# Reading a minibinder interface on an HGH1 domain

The binder covered a largely helical surface, rich in leucine and aromatic side chains and bordered by charged ones. That surface belonged to the HGH1 N-terminal domain-containing protein of the spider Araneus ventricosus, and the binder was an 87-residue minibinder.

Target sequence: MLSFSELSATEEGLNQIVTFQKYVPFLVKYIEESEANENALTLAHKCLINISTSQEGASAILNSKEDLILHLLNKICDTDYKFLDYCCYILSNLATFNGILKQKDFTSDETLQDKLLKCFLSSEQETRDKYKFLALYFATISGYPDRRRYVYLLV

Starting binder: MSNETKIDFIEIVALLVIAAEKGSEQALERAKEILKSSKDLPKENVKIIERVLDGIENGEPDSEEVIKDIEELLEIVKNLKLVVKVN

Predicted structure:
């Protein structure tokens, strides 16, 4: 059992992981590996949610591997992905820190926003329930000062 | 406001923005559904939501009044601390 798994099983251990931003690349590797066990994937997603609640943690996530954000967004768009709601939380937390998005501003990617919007507005109730937490993301980006006229006017 | 009520409010606001910007009737109807079923939403917030609903339904989603009300709702959402933490 990895020391990360032991630490993230307790609230005190999760707090220690949040303060050690150097664990971010390790946590990213866990969520990118389809063969990681379900318990490790659960803990890795929870840790990333908690790390993303601070500007420093969000910056570490955004500055990790180039394709992490695309991986996260692709998992959100997969309606069968088991940790979809956790990915929505991470995305929403990252969007809260508008100032750090300017280097890797995934909120301006028209194609990804259209995909998220289709999921959020699905006519199927079960799909709507899965994507309910995208409301946090859309409300956040609609309030950006430089994106007047609401949800970015997805041109 | 409970976390459940906060989430309902945030979802209504997101749906109203989408309805106003995209003309999505589906978003509008869902916002109305959530408003009807939600409990303990502050009266002041409900009045603003109802004004936005009326403006969109009357074909005026771009009016100064609707835009101002939506901006007020978004400011309230910002003050609810959207950042999510799990145990």
């Amino acid at each position: 059992m990895l020391s990360f798994s032991e630490l993230s099983a307790t609230e005190e251990g999760l707090n220690q992981i949040v303060t050690f931003q150097k664990y971010v690349p390790f946590l990213v590797k866990y969520i990118e590996e389809s063969e990681a066990n379900e318990n490790a994937l659960t803990l890795a997603h929870k840790c990333l949610i908690n790390i993303s609640t601070s500007q420093e943690g969000a910056s570490a996530i955004l500055n990790s591997k180039e394709d992490l954000i695309l991986h996260l967004l692709n998992k959100i768009c997969d309606t069968d992905y088991k940790f979809l709601d956790y990915c929505c939380y991470i995305l929403s937390n990252l969007a809260t820190f508008n100032g750090i998005l300017k280097q890797k501003d995934f909120t301006s990617d028209e194609t990804l926003q259209d995909k998220l919007l289709k999921c959020f507005l699905s006519s199927e109730q079960e799909t709507r329930d899965k994507y309910k937490f995208l409301a946090l993301y859309f409300a956040t980006i609609s309030g950006y000062p430089d994106r007047r006229r609401y949800v970015y006017l997805l041109v | 406001m409970s976390n459940e009520t906060k989430i309902d409010f945030i979802e209504i606001v997101a749906l109203l923005v989408i309805a106003a910007e995209k003309g999505s009737e589906q978003a509008l109807e869902r916002a109305k559904e959530i408003l009807k079923s939600s409990k303990d939403l502050p009266k002041e917030n409900v009045k603003i939501i109802e004004r936005v609903l009326d403006g969109i339904e009357n074909g005026e989603p771009d009016s100064e009044e609707v835009i101002k009300d939506i901006e007020e709702l978004l400011e309230i959402v910002k003050n609810l601390k959207l950042v999510v933490k799990v145990n």

Every structure and binding effect described here was a computed prediction, and none was measured.

At the start, the binder's helix 1 lay across target L117, F120, F133 and A135. Helix 2 reached target R128 and the nearby backbone, helix 4 touched target A139 and S142, and the C-terminal tail ran past target K46, N50 and N93. Each candidate carried one or more binder substitutions and was compared with the running best, initially the starting binder.

## The central helices and the tail

The first candidate combined A14->L, I18->F and L82->N, and their effect on predicted binding was to reduce it sharply. Binder A14 had rested on target F120 and A135, I18 on target L117, F120 and L121, while L82 only grazed the surface. The variant could not be placed reliably. Two enlarged side chains may have crowded the central patch, though no single substitution could be blamed.

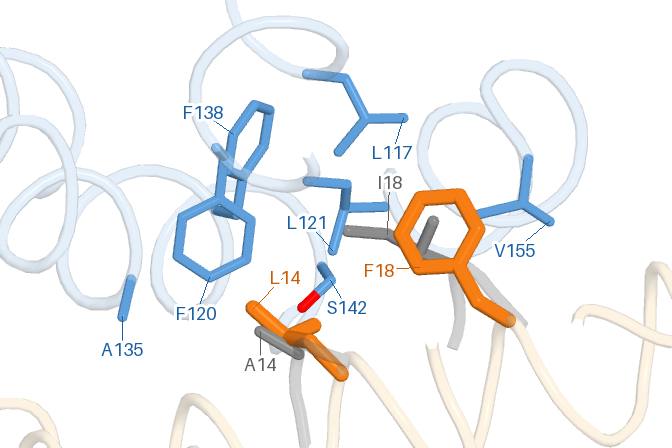
I18->F and A14->L near target L117, F120, L121 and A135, with old side chains gray, new ones orange and target residues blue. The close-ups each come from a single predicted structure, whose polar contacts are dashed; some don't hold up in repeat predictions, and the text doesn't count them.

Carrying Q26->Y, the binder was predicted to attach less firmly. The glutamine in helix 2 had hydrogen-bonded to the backbone of target L121 and S122. Tyrosine kept the S122 bond, packed against L121 and bonded to target R128, but the binder shifted. The slimmer amide perhaps suited this stretch of backbone better than a rigid ring.

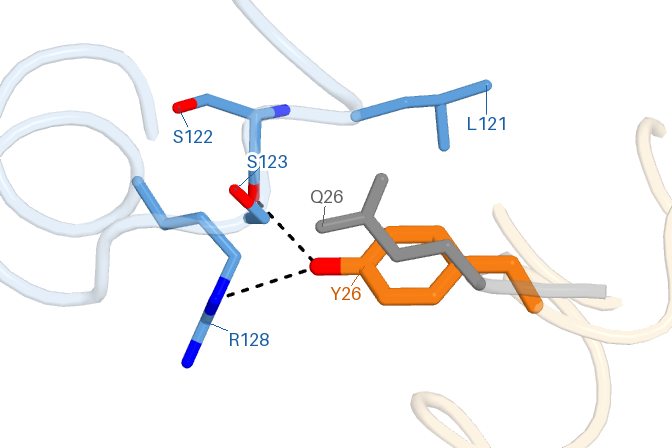
Q26->Y beside target L121, S122, S123 and R128.

Swapping in L15->M, D62->W and V86->H left a much weaker predicted binder, with no dependable placement. Binder L15 had touched target F120, and D62 had no lasting contact. V86 had leaned on target K46 and I49 while its backbone bonded to target N50. A polar ring might have fitted that valine site poorly, but the three effects were inseparable.

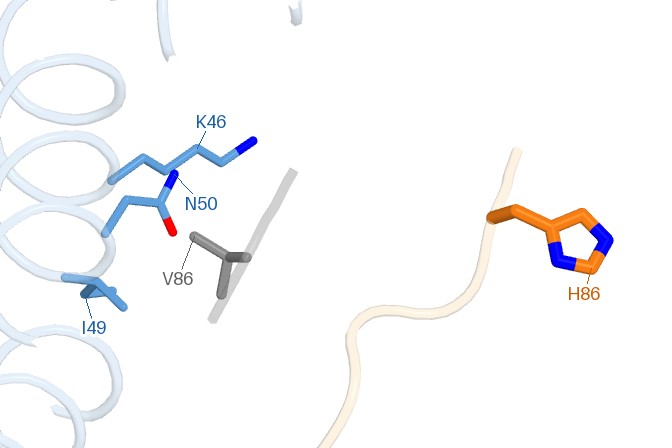
V86->H laid onto the earlier design's pose, near target K46, I49 and N50.

The next candidate, I7->F, was modelled as a better binder. Isoleucine, near the start of helix 1, had reached only target F133, whereas phenylalanine lay against target K132, F133 and L136. The broad ring plausibly buried more nonpolar surface, including the lysine's hydrocarbon stem. F7 entered the running best.

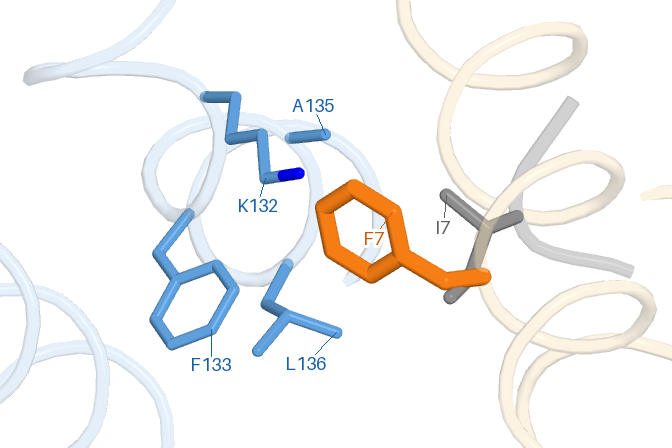
I7->F among target K132, F133, A135 and L136.

There was reason to expect that E21->K, R30->A and N87->H together made binding far weaker. Binder R30 had bonded to the backbone of target F120 and packed against target R128 despite their like charges. E21 had only brushed the target, and N87 had no regular partner. Losing the arginine's contacts was one possible cause, but the variant gave no trustworthy pose to inspect.

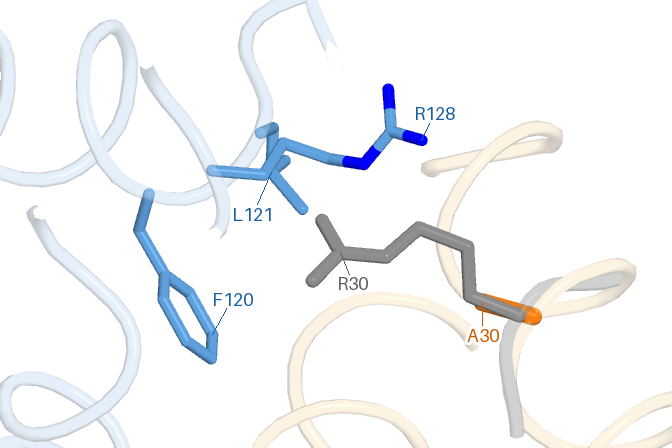
R30->A laid onto the earlier design's pose, near target F120, L121 and R128.

As a result of I10->T and A14->G, predicted affinity fell steeply. Threonine still touched target L136, as isoleucine had, but glycine merely skimmed target A135, where alanine had packed. A distant salt bridge between binder E71 and target R148 also disappeared. Both substitutions removed nonpolar surface and tend to destabilize helices, so helix 1 may have become a poorer support.

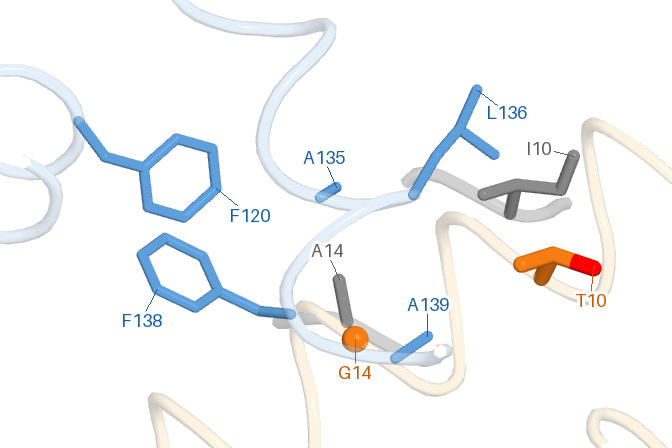
I10->T and A14->G facing target F120, A135, L136 and A139.

## Helix 4 and the margins of the central patch

What K68->R and E71->D did to computed binding was improve it. Neither lysine nor arginine at binder position 68 held a lasting target contact. The shorter aspartate stayed against target R148 but lacked the glutamate's salt bridge in this model. The binder shifted, and its N87 gained a backbone hydrogen bond to target K46. The local contacts did not explain the gain, and both substitutions were carried forward.

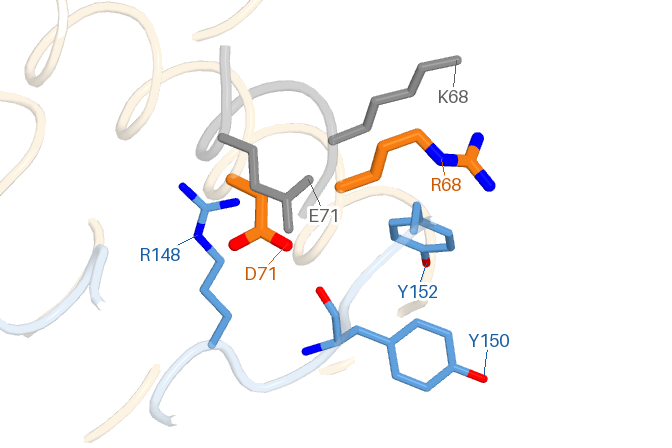
E71->D and K68->R near target R148, Y150 and Y152.

With V83->K in its tail, the binder was expected to attach about as firmly as before. In the running best, valine had no persistent target contact, and lysine only brushed target Y89. A side chain so little engaged presumably had little to add or lose, and the running best kept V83.

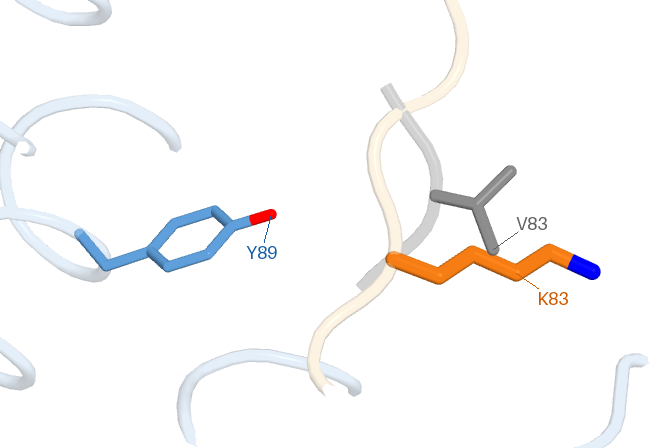
V83->K near target Y89.

Introducing E21->F and R30->D gave a far weaker binder in the prediction. Binder E21 had packed against target R149, and R30 had held the backbone of target F120 while lying against target R128. Neither replacement kept a steady contact, and the pose moved. Aspartate might have seemed a natural partner for R128, but no such pairing appeared in this double variant.

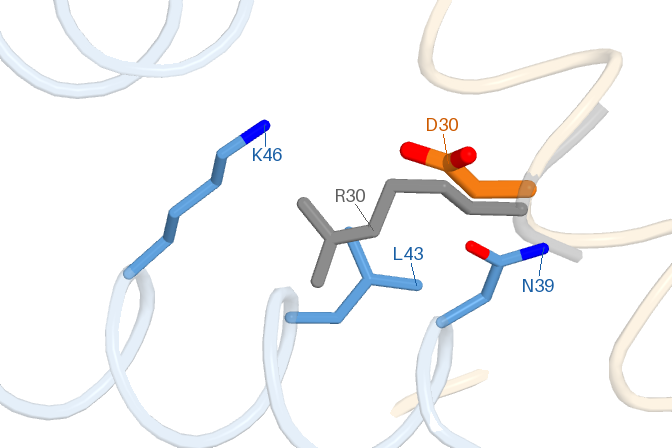
R30->D with the old binder laid onto the new pose, near target N39, L43 and K46.

The candidate with A14->V and Q26->E was modelled as a much worse binder. Valine kept target F120 and A139 and exchanged A135 for F138, while binder V17 lost target S142. Glutamate gave up both of the glutamine's hydrogen bonds to the target backbone. A carboxylate cannot donate to a backbone carbonyl, and a branched valine may have sat awkwardly in the helix, so either could have contributed.

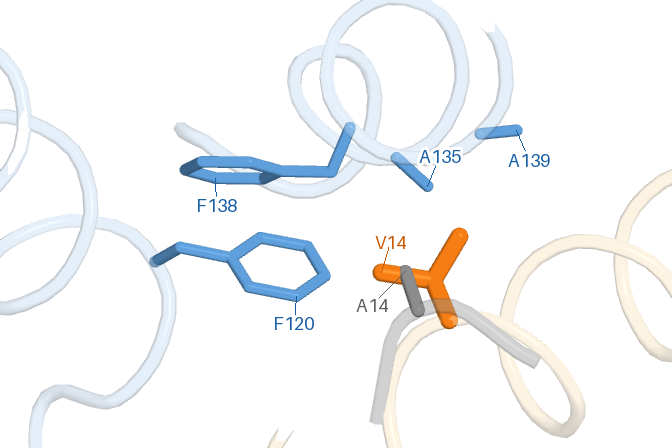
A14->V against target F120, A135, F138 and A139.

## The tail and the flanks of helix 1

For K22->R, L82->F and V84->I, the expectation was stronger binding. Binder R22 kept the lysine's contact with target L117, reached V155 and formed a salt bridge with target D114. F82 packed on target L136, which leucine had hardly reached, and made a backbone bond to target T96. I84 retained target Y89, traded I49 for F133 and made a backbone bond to N93.

Charge pairing and fuller nonpolar packing both offered explanations, outweighing perhaps the lost bond from binder Q26 to target S122. All three substitutions joined the running best without individual credit.

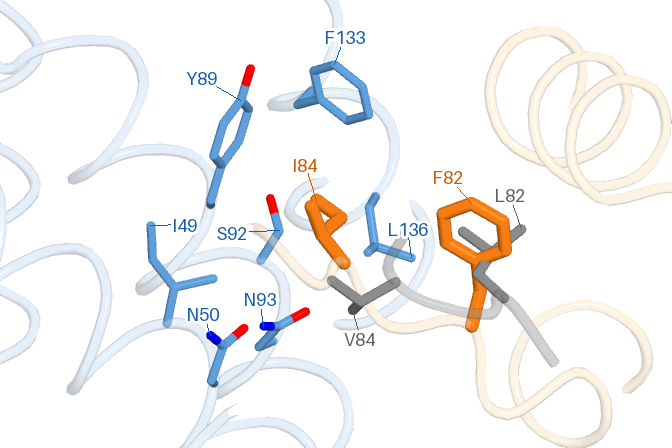
V84->I and L82->F near target Y89, N93, F133 and L136.

With E21->F alone, computed affinity dropped heavily. The glutamate had been packed against target Y152, but phenylalanine found no steady partner. The binder shifted, losing the salt bridge from its R22 to target D114 and the contact from its V17 to target Y152. The ring apparently disturbed how helix 1 was seated. This also suggested that E21->F could have accounted for the earlier loss alongside R30->D.

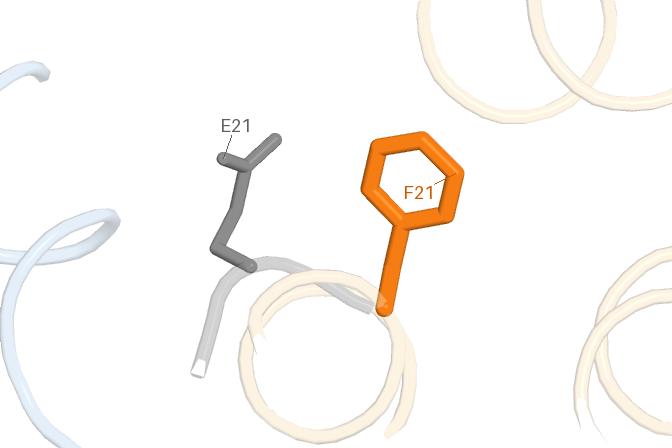
E21->F with the old binder laid onto the new pose, with no target residue close enough to be drawn.

The effect of E11->Q and V83->K on predicted binding was an improvement. Glutamine touched target A135 just as glutamate had. Binder V83 by now lay against target T53, N93 and F97; lysine kept T53 and F97 and added a hydrogen bond to target T96, although binder F82 lost its T96 and L136 contacts.

V83->K had been neutral earlier, so the remodelled tail may have given it a useful setting, or removing the charge at position 11 may have helped. Both substitutions were carried forward.

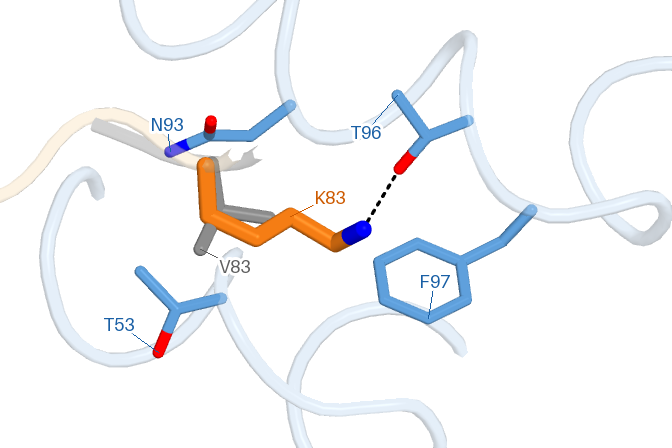
V83->K among target T53, N93, T96 and F97.

Bearing K83->N and I84->V, the binder was predicted to hold on less firmly. Asparagine preserved the contacts with target T53 and T96 but no longer reached F97. Valine kept the isoleucine's partners, while binder V77 lost target A139. The shorter side chains probably buried less surface, and new contacts from binder V17 and F82 evidently did not compensate. The running best stood.

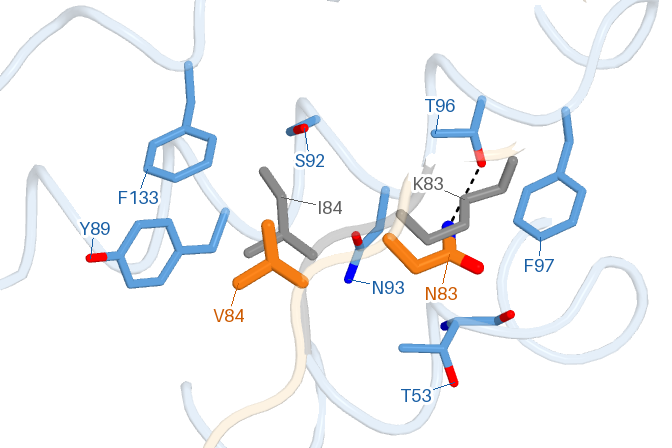
I84->V and K83->N near target T53, Y89, T96, F97 and F133.

Swapping in R22->L and I84->Y left a weaker predicted binder. Leucine touched target Y152 but gave up the arginine's salt bridge to target D114 and its packing on L117 and L154. Tyrosine added target S92 and L136 to the isoleucine's partners. Either the missing charge pair or the ring's bulk may have been costly, and neither substitution was kept.

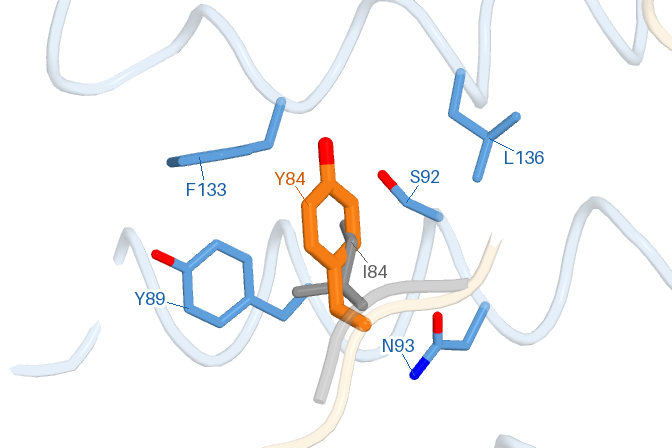
I84->Y among target Y89, S92, N93, F133 and L136.

## What the target wanted

The best design overall carried I7->F, E11->Q, K22->R, K68->R, E71->D, L82->F, V83->K and V84->I. It was predicted to bind far better than the starting binder, with a confidently modelled interface.

Final binder: MSNETKFDFIQIVALLVIAAERGSEQALERAKEILKSSKDLPKENVKIIERVLDGIENGEPDSEEVIRDIDELLEIVKNLKFKIKVN

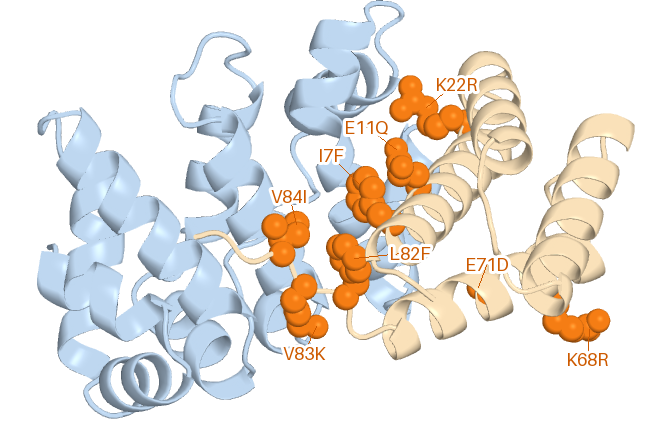
The final complex, with the target pale blue, the binder pale orange and side chains that differ from the start as orange spheres.

The predictions favored a nonpolar face on binder helix 1: an aromatic ring at position 7 against target F133, with I10, a small A14, L15 and I18 covering target L117, F120, A135 and L136. Around it they favored binder R22 paired with target D114, Q26 bonded to the target backbone, and E21 against target Y152. Binder R30 remained beside target R128, though its value was never isolated.

On helix 4, binder L74 and V77 covered target A139, and D71 formed a salt bridge with target R148 in the final model. In the tail, the favored arrangement was a long K83 reaching target T96 and F97, with aliphatic I84 and V86 whose backbones bonded to target N93 and N50.

The clearest things to avoid, by these predictions, were phenylalanine at binder position 21 and tyrosine at 26. Resizing A14, replacing R30, removing the charge at 22 and shortening the side chains at 83 and 84 also accompanied predicted losses, but only in combinations, which made them less certain warnings.